A minibinder against anthranilate synthase

The surface of anthranilate synthase covered by this binder consisted mainly of a helix near the start of the chain and a loop from much later in the sequence. The helix offered aromatic and amide side chains, while the loop offered an isoleucine and several backbone groups.

Target sequence: MILLIDNYDSFSYNLYQLIGQIDDDIKVFRNDKITLDEISKLNPSMILLSPGPGRPEDAGLCIDIVKEFYDKIPILGVCLGHQSICMAFGGVISYASELMHGKSSIISLSDDLIFEGLNKEITVGRYHSLSLKDKTLPKELKLIARSDDGEIMAVKHEKFNVYGLQFHPESILTPDGLSILTNFSELIKEEI

Starting binder, 82 residues: QKEKNEEIAKLLVEKLKEKYGKDIIESYEDGDEEKYIEELAKLQFHPIYLNSKKLYIPFNGEYLEIELDEDLKKRILEILNQ

Structure prediction before any mutation:
């Protein structure tokens, strides 16, 4: 069962609809309507942290979810969810170099299983004013994608299946979005 | 685009009433169905999202599920293609 944490954002709908093409056994809770104990009892196969408004420290349980479950349950964070992952390990979230309000960017991908089968450069949709401050990338996290304007666009945990995407795989502006979600779903099965 | 989204939102309200009962909307802000339709119309409806078996509909700070059967999918696509 997939657990989707909704950060009060309409993109949670799009993320649900897209991931539901892979696995439709999904439970959704708002970021302040579930406890860490309830998540542990649900024992999901993965946790998705949705996009959302504002700063990660104000996004309910998102940071606490990452801190509690990063080594127990696979986690994928999108935009605000990615920022929550970064902050959970000590990264600094600040204003991005450019306000992205429904704009496309070209991003360069590192070799990683989440990007299996994709070109080394892909087009993605971006909807954010905040991003991980480049020089504060935590030692626990590895850079796996960067935009042509120099922003960190994706990270992963060095040891565990925890991935953060600053861009929106669920957006119509990200043609490879379903492939990325499919790759995440497949790579977490290899770790049983 | 806005008019198409409102038409789809009305359809989704119809489906919510079928699944959860005619009076489901009475618990939304004192039964203000028109306001609820307006809020649902803010969702983005695109054919790439219609390959799932379910639609997930926000309601009173929670989310309700409806089945995305072939009839509902066809009706949504017809509205989008107007």
């Amino acid at each position: 069962m997939i657990l989707l944490i909704d950060n009060y954002d309409s993109f949670s709908y799009n993320l649900y609809q897209l991931i539901g093409q892979i696995d439709d056994d999904i439970k959704v809770f708002r970021n302040d309507k579930i406890t860490l104990d309830e998540i542990s009892k649900l024992n999901p196969s993965m946790i998705l942290l949705s996009p959302g408004p504002g700063r990660p420290e104000d996004a309910g349980l998102c940071i606490d979810i990452v801190k509690e479950f990063y080594d127990k349950i696979p986690i994928l964070g999108v935009c605000l969810g990615h920022q929550s992952i970064c902050m959970a390990f000590g990264g600094v979230i600040s204003y991005a170099s450019e306000l992205m309000h429904g704009k496309s960017s070209i991003i360069s991908l590192s070799d990683d299983l989440i990007f299996e089968g994709l070109n080394k450069e892909i087009t993605v949709g971006r909807y954010h004013s905040l991003s991980l401050k480049d020089k504060t990338l935590p030692k626990e996290l590895k850079l796996i994608a960067r935009s042509d304007d120099g922003e960190i666009m994706a990270v992963k945990h060095e040891k565990f299946n925890v991935y953060g995407l600053q861009f929106h795989p669920e957006s119509i502006l990200t043609p490879d979005g379903l492939s990325i979600l499919t790759n995440f779903s497949e790579l977490i099965k290899e770790e049983i | 685009q806005k008019e198409k989204n409102e038409e789809i939102a009305k359809l989704l309200v119809e489906k919510l009433k079928e699944k959860y009962g005619k009076d489901i909307i009475e618990s939304y802000e004192d039964g203000d169905e028109e306001k609820y339709i307006e809020e649902l119309a803010k969702l983005q409806f695109h054919p790439i999202y219609l390959n799932s078996k379910k639609l997930y509909i926000p309601f009173n700070g929670e989310y309700l599920e409806i089945e995305l059967d072939e009839d509902l999918k066809k009706r949504i696509l017809e509205i989008l293609n107007q």

All structures and outcomes described here were computed, and none was tested at the bench.

At the start, the binder's Leu43 lay against the target's Tyr13, and its His46 and Ile48 against the target's Ile172. Binder Tyr49 touched both the helix and the loop, while the backbone of binder Lys54 and Tyr56 hydrogen-bonded to target Gln17. Each variant below carried one replacement in the binder and was compared with the reference, the best design up to that point.

1. Serine in place of Tyr49 was predicted to weaken binding. The tyrosine had packed against the target's Asn14 and Gln17, with hydrogen bonds to Asn14 and the backbone of Glu170. With serine, the binder could not be placed reliably on the target. Serine has a hydroxyl too, but probably lacked the reach to span helix and loop.

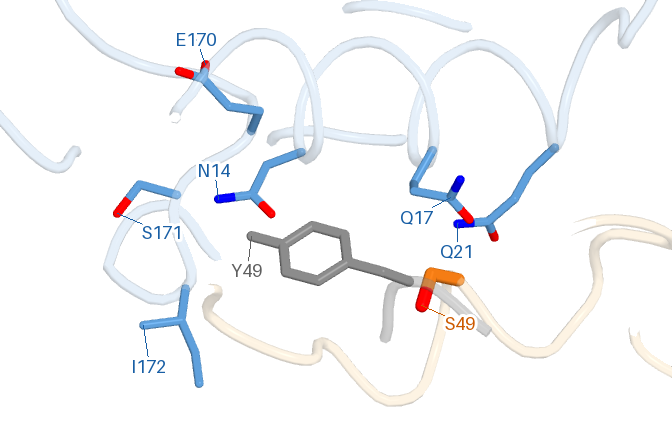
Serine in place of Tyr49 near target Asn14, Gln17 and Glu170, with the old side chain in gray, the new one in orange and target residues in blue. Throughout, dashed lines are the polar contacts of just the one model drawn; a bond that most other predictions lack is treated as absent in the text.

2. Phenylalanine in place of Tyr49 was also predicted to weaken binding, and again no dependable binding arrangement emerged. Phenylalanine keeps the ring and lacks only the hydroxyl, which suggested that the tyrosine's hydrogen bonding mattered alongside its packing. The starting design remained the reference.

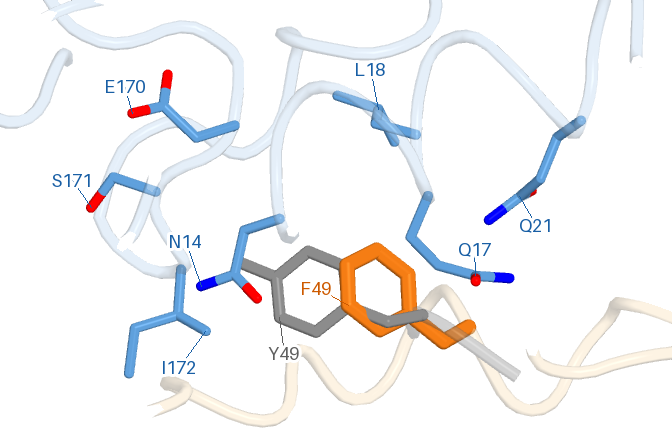
Phenylalanine in place of Tyr49, with target Asn14, Gln17, Leu18 and Glu170.

3. Arginine in place of Ile48, in the same binder loop, was predicted to strengthen binding. Like isoleucine, it packed against target Ile172 and hydrogen-bonded through its backbone to Gln21, but it added hydrogen bonds to the backbone of target Ser171 and Thr174. Its long stem and polar tip seemed suited to a loop with both a hydrophobic side chain and available carbonyls. Binder Tyr63 also gained a hydrogen bond to the backbone of target Ser12. This variant became the reference.

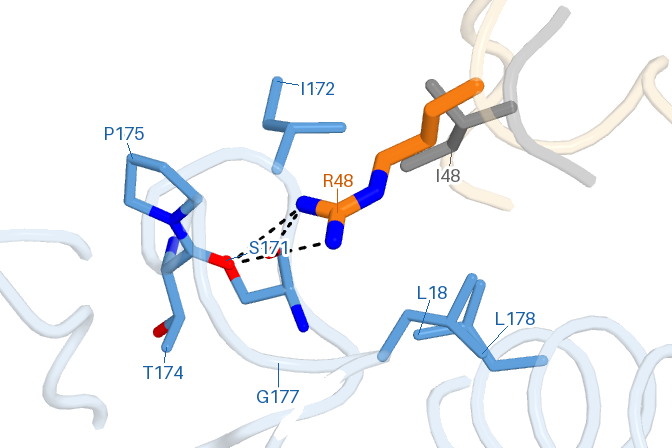
Arginine in place of Ile48, with target Ser171, Ile172 and Thr174.

4. Serine in place of Tyr49, now alongside Arg48, was predicted to weaken binding sharply. In this reference the tyrosine also packed against target Leu18 and Ile172, and without it the binder's position was once more uncertain. The arginine's added bonds evidently could not make up for the loss.

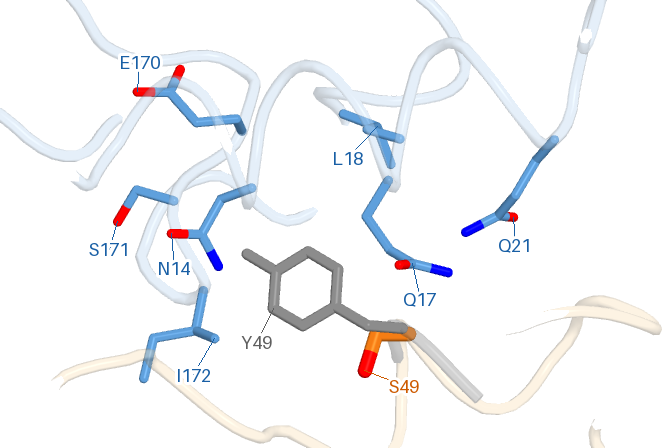
Serine in place of Tyr49, with target Asn14, Gln17, Leu18, Glu170 and Ile172.

5. With isoleucine in place of Phe45, binding was predicted to weaken. Both side chains only grazed target Tyr13. However, the neighbouring binder Gln44 lost its hydrogen bonds to target Asn14 and Ile172 and its packing on Ile172, while binder Lys54 gained a backbone hydrogen bond to Gln17. Isoleucine branches close to the backbone and may have altered the shape of the binder's loop.

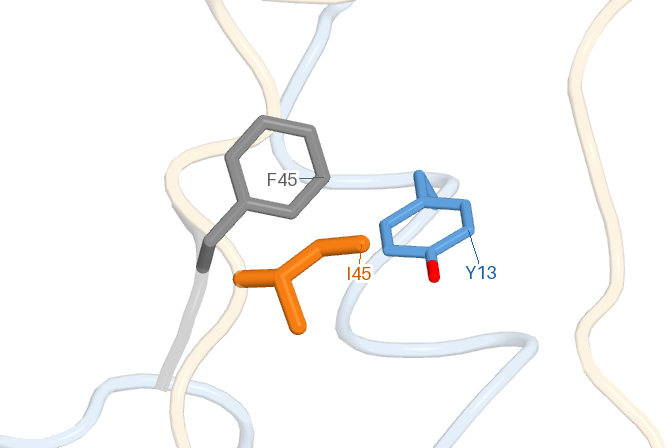
Isoleucine in place of Phe45, with target Tyr13.

6. Serine in place of Gln44 left predicted binding about the same. The glutamine's contacts with target Asn14 and Ile172 gave way to a hydrogen bond from the serine's backbone to Tyr13, and binder Tyr63 lost its bond to target Ser12. Those contacts thus appeared dispensable, so their loss was unlikely to be the whole explanation for variant 5. The reference kept Gln44.

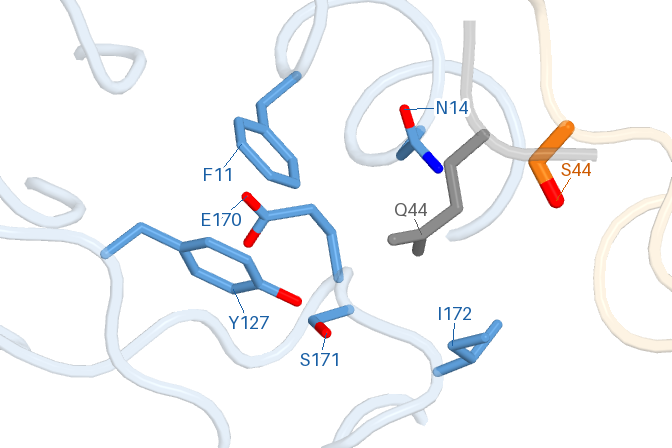
Serine in place of Gln44, with target Asn14 and Ile172.

7. Glutamate in place of Leu77, in the binder's fourth helix, was predicted to strengthen binding. Neither residue made lasting contact with the target, although binder Tyr49 gained a backbone hydrogen bond to target Gln17. The effect was presumably indirect, and the contacts did not show how it arose. Glu77 joined Arg48 in the new reference.

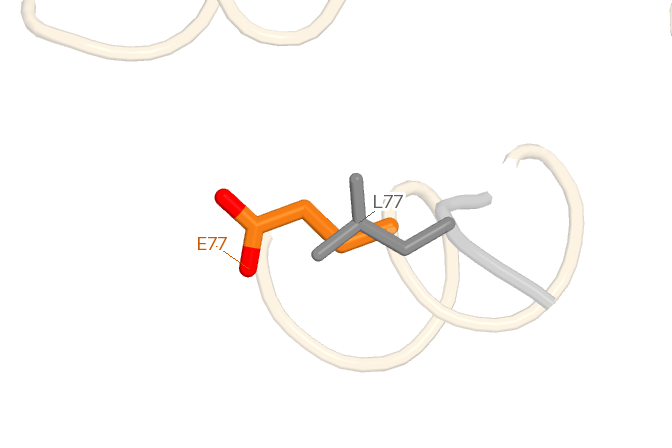
Glutamate in place of Leu77, with no target residue near enough to be drawn.

8. Lysine in place of Arg48 was predicted to weaken binding. It kept the positive charge and reproduced the arginine's contacts with target Gln21, Ser171, Ile172 and Thr174, but Tyr49 next door lost its backbone bond to Gln17. Arginine's broad, flat guanidinium group may have held the loop in position better than lysine's small amino group.

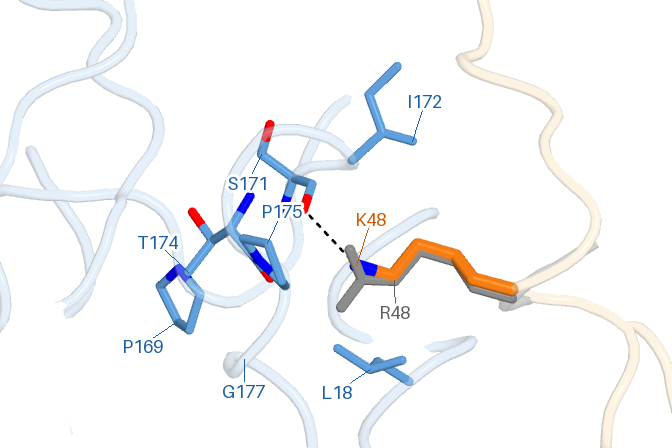
Lysine in place of Arg48, with target Ser171, Ile172 and Thr174.

9. Proline in place of Tyr49 was predicted to weaken binding greatly. The tyrosine had been packing on target Asn14, Gln17, Leu18 and Ile172 and hydrogen-bonding to Asn14, Gln17 and the backbone of Glu170 and Ile172. The variant could not be positioned with any certainty. Proline lacks the aromatic ring, the hydroxyl and the backbone NH, and it restricts the loop, so any of these changes could have contributed.

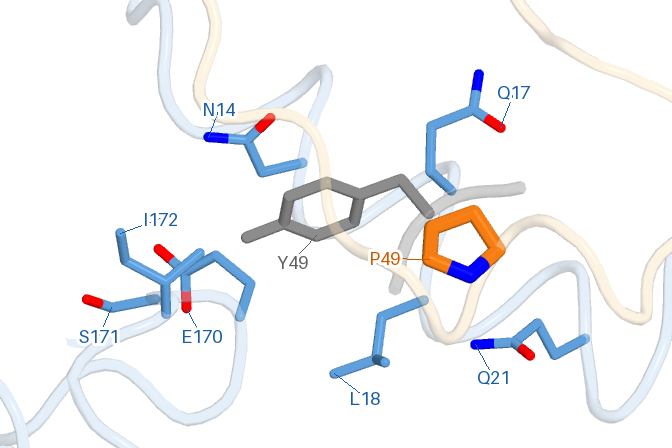
Proline in place of Tyr49, with target Asn14, Gln17, Leu18, Glu170 and Ile172.

10. Asparagine in place of Arg48 was predicted to weaken binding by a wide margin. Only the backbone bond to target Gln21 survived, and the contacts with Ser171, Ile172 and Thr174 disappeared. Binder Tyr49 also lost its packing on Ile172 and its backbone bond to Gln17. Asparagine can donate hydrogen bonds, but it was probably too short to deliver them to the target's loop.

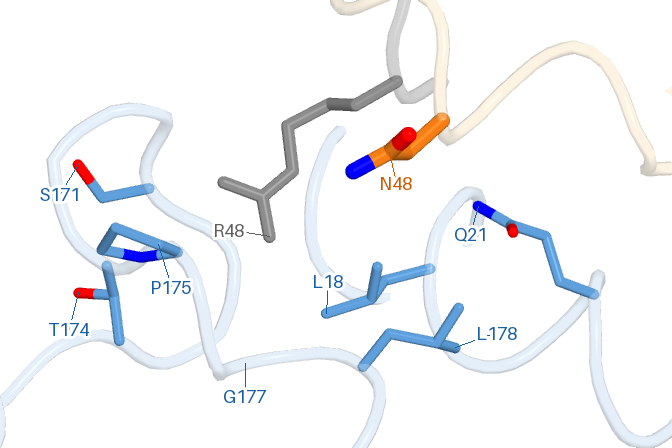
Asparagine in place of Arg48, with target Gln21, Ser171 and Thr174.

11. With tyrosine in place of Phe45, predicted binding was essentially unchanged. The new ring brushed target Tyr13 as the old one had, and its hydroxyl found no partner on the target. Together with variant 5, this suggested that an aromatic ring suited the position, with or without a hydroxyl. Phe45 stayed in the reference.

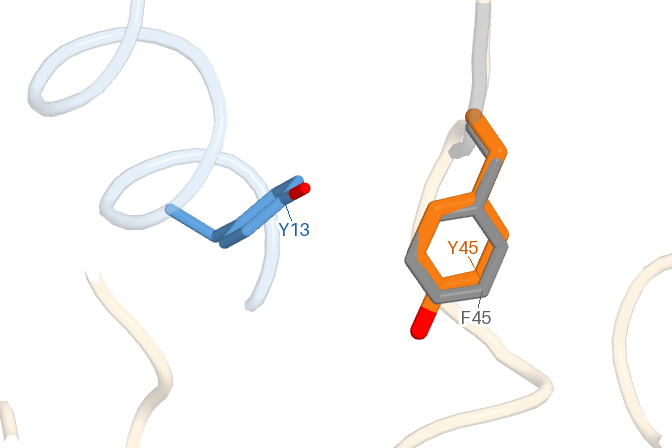
Tyrosine in place of Phe45, with target Tyr13.

12. Arginine in place of Leu55, in the binder's first strand, was predicted to weaken binding severely. Leucine had only skimmed target Tyr13 and Gln17. Arginine packed against Gln17, but binder Tyr49 lost its hydrogen bonds to both Asn14 and Gln17. The long, charged side chain may have crowded the tyrosine's site, so that a new contact came at the expense of more valuable ones.

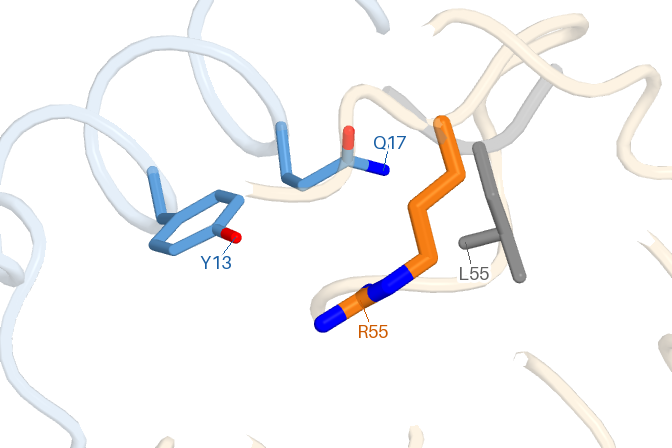
Arginine in place of Leu55, with target Tyr13 and Gln17.

13. Lysine in place of Ser52, a loop residue, was predicted to weaken binding. Serine had hydrogen-bonded to target Gln17 and packed on Gln21. Lysine did both, and also packed on Gln17 and bonded to its backbone, yet Tyr49 lost its own backbone bond to that residue. As in variant 12, a longer side chain beside Gln17 seemed to disturb an arrangement that already fitted.

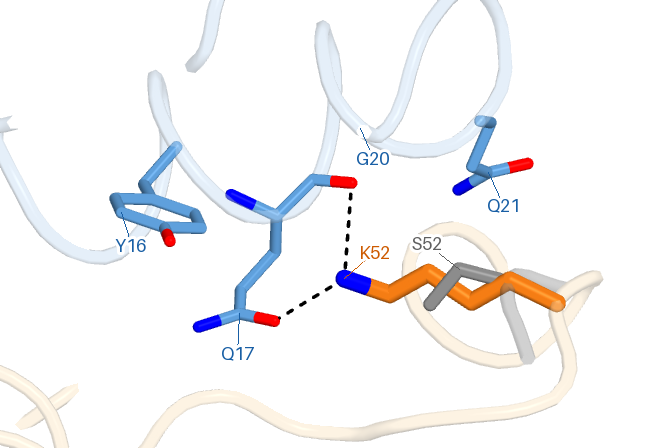
Lysine in place of Ser52, with target Gln17 and Gln21.

14. Tyrosine in place of Leu12, in the binder's first helix, was predicted to strengthen binding greatly. Leucine had made no persistent contact with the target, whereas tyrosine both packed against target Tyr13 and hydrogen-bonded to it. The longer, hydroxyl-tipped ring apparently brought this helix into the interface, outweighing the loss of the hydrogen bond between binder Tyr49 and target Asn14. This variant, carrying Tyr12, Arg48 and Glu77, became the reference.

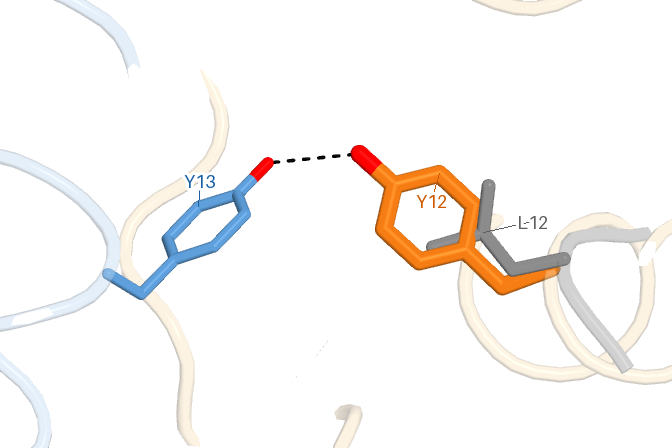
Tyrosine in place of Leu12, with target Tyr13.

15. Leucine in place of Tyr49 was predicted to weaken binding markedly. The tyrosine had still been packing against target Asn14, Gln17, Leu18 and Ile172 and bonding to Gln17 and the backbone of Glu170 and Ile172. With leucine, no trustworthy placement of the binder was found. A shorter, purely hydrophobic side chain seemed insufficient, even with Tyr12 present.

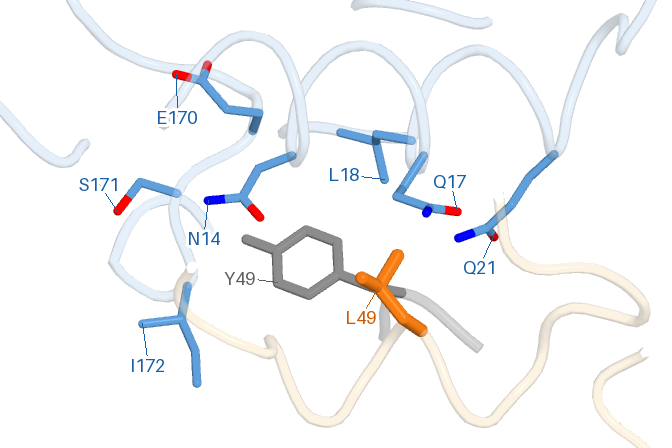
Leucine in place of Tyr49, with target Asn14, Gln17, Leu18 and Glu170.

16. Phenylalanine in place of Tyr49, on this reference, was predicted to weaken binding substantially. The ring still packed on Asn14, Gln17 and Leu18 in the target's helix, but lost its contacts with Glu170 and Ile172 in the loop. Hydrogen bonds to Gln17 from binder positions 49, 52 and 54 also vanished, as did the packing of binder Tyr63 on target Ser12. The hydroxyl therefore appeared to tie the ring to the target's loop and help align the rest of the interface.

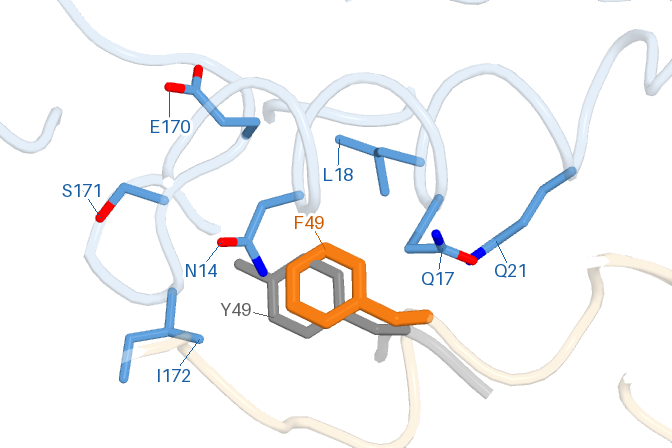
Phenylalanine in place of Tyr49, with target Asn14, Gln17, Leu18, Glu170 and Ile172.

17. With arginine in place of Tyr49, binding was predicted to weaken steeply. The model gave no reliable arrangement, so its contacts could not be assessed. Arginine has length and hydrogen-bond donors, but its flexible, charged side chain was presumably a poor substitute for a rigid, neutral ring beside target Leu18 and Ile172.

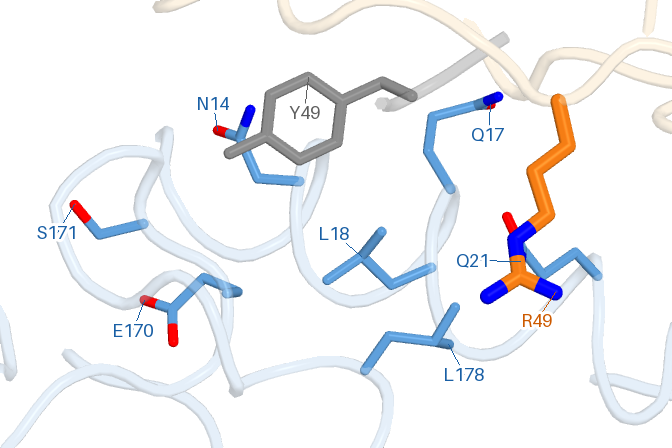
Arginine in place of Tyr49, laid onto the earlier design's pose, with target Asn14, Gln17, Leu18 and Glu170.

The best design overall was variant 14, with tyrosine in place of Leu12, arginine in place of Ile48 and glutamate in place of Leu77. It was predicted to bind far more strongly than the starting design, and its interface was modelled with confidence.

Final binder: QKEKNEEIAKLYVEKLKEKYGKDIIESYEDGDEEKYIEELAKLQFHPRYLNSKKLYIPFNGEYLEIELDEDLKKRIEEILNQ

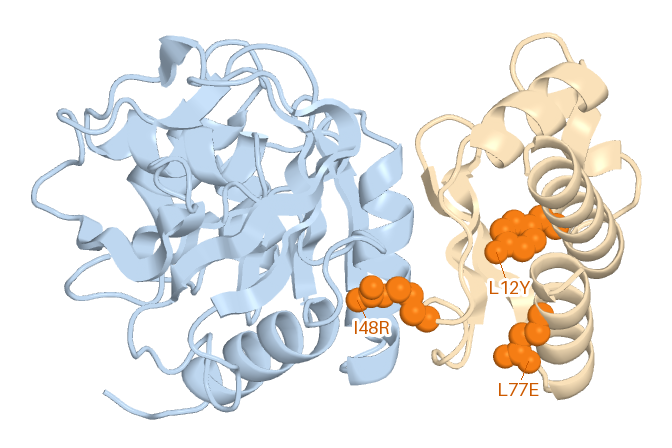
The whole final complex, with the target in pale blue, the binder in pale orange and the side chains that differ from the start as orange spheres.

For this target, the predictions favored a binder that held the helix and the loop together. Binder position 49 needed tyrosine, with its ring against target Asn14, Gln17, Leu18 and Ile172 and its hydroxyl apparently reaching the loop's backbone. Position 48 did best with arginine, long enough to pack on target Ile172 and bond to the backbone of Ser171 and Thr174. Position 12 favored tyrosine against target Tyr13, which binder Leu43, Pro58 and Tyr63 also covered. Binder Ser52 and the backbone of Lys54 and Tyr56 supplied hydrogen bonds to target Gln17.

Around this core, the predictions accepted glutamine or serine at 44 and either aromatic tried at 45, and preferred glutamate to leucine at 77 for reasons that stayed unclear. They disfavored every replacement tried for Tyr49, a short polar side chain at 48, isoleucine at 45, and long, positively charged side chains at 52 and 55, where extra contact with Gln17 came with the loss of hydrogen bonding by Tyr49.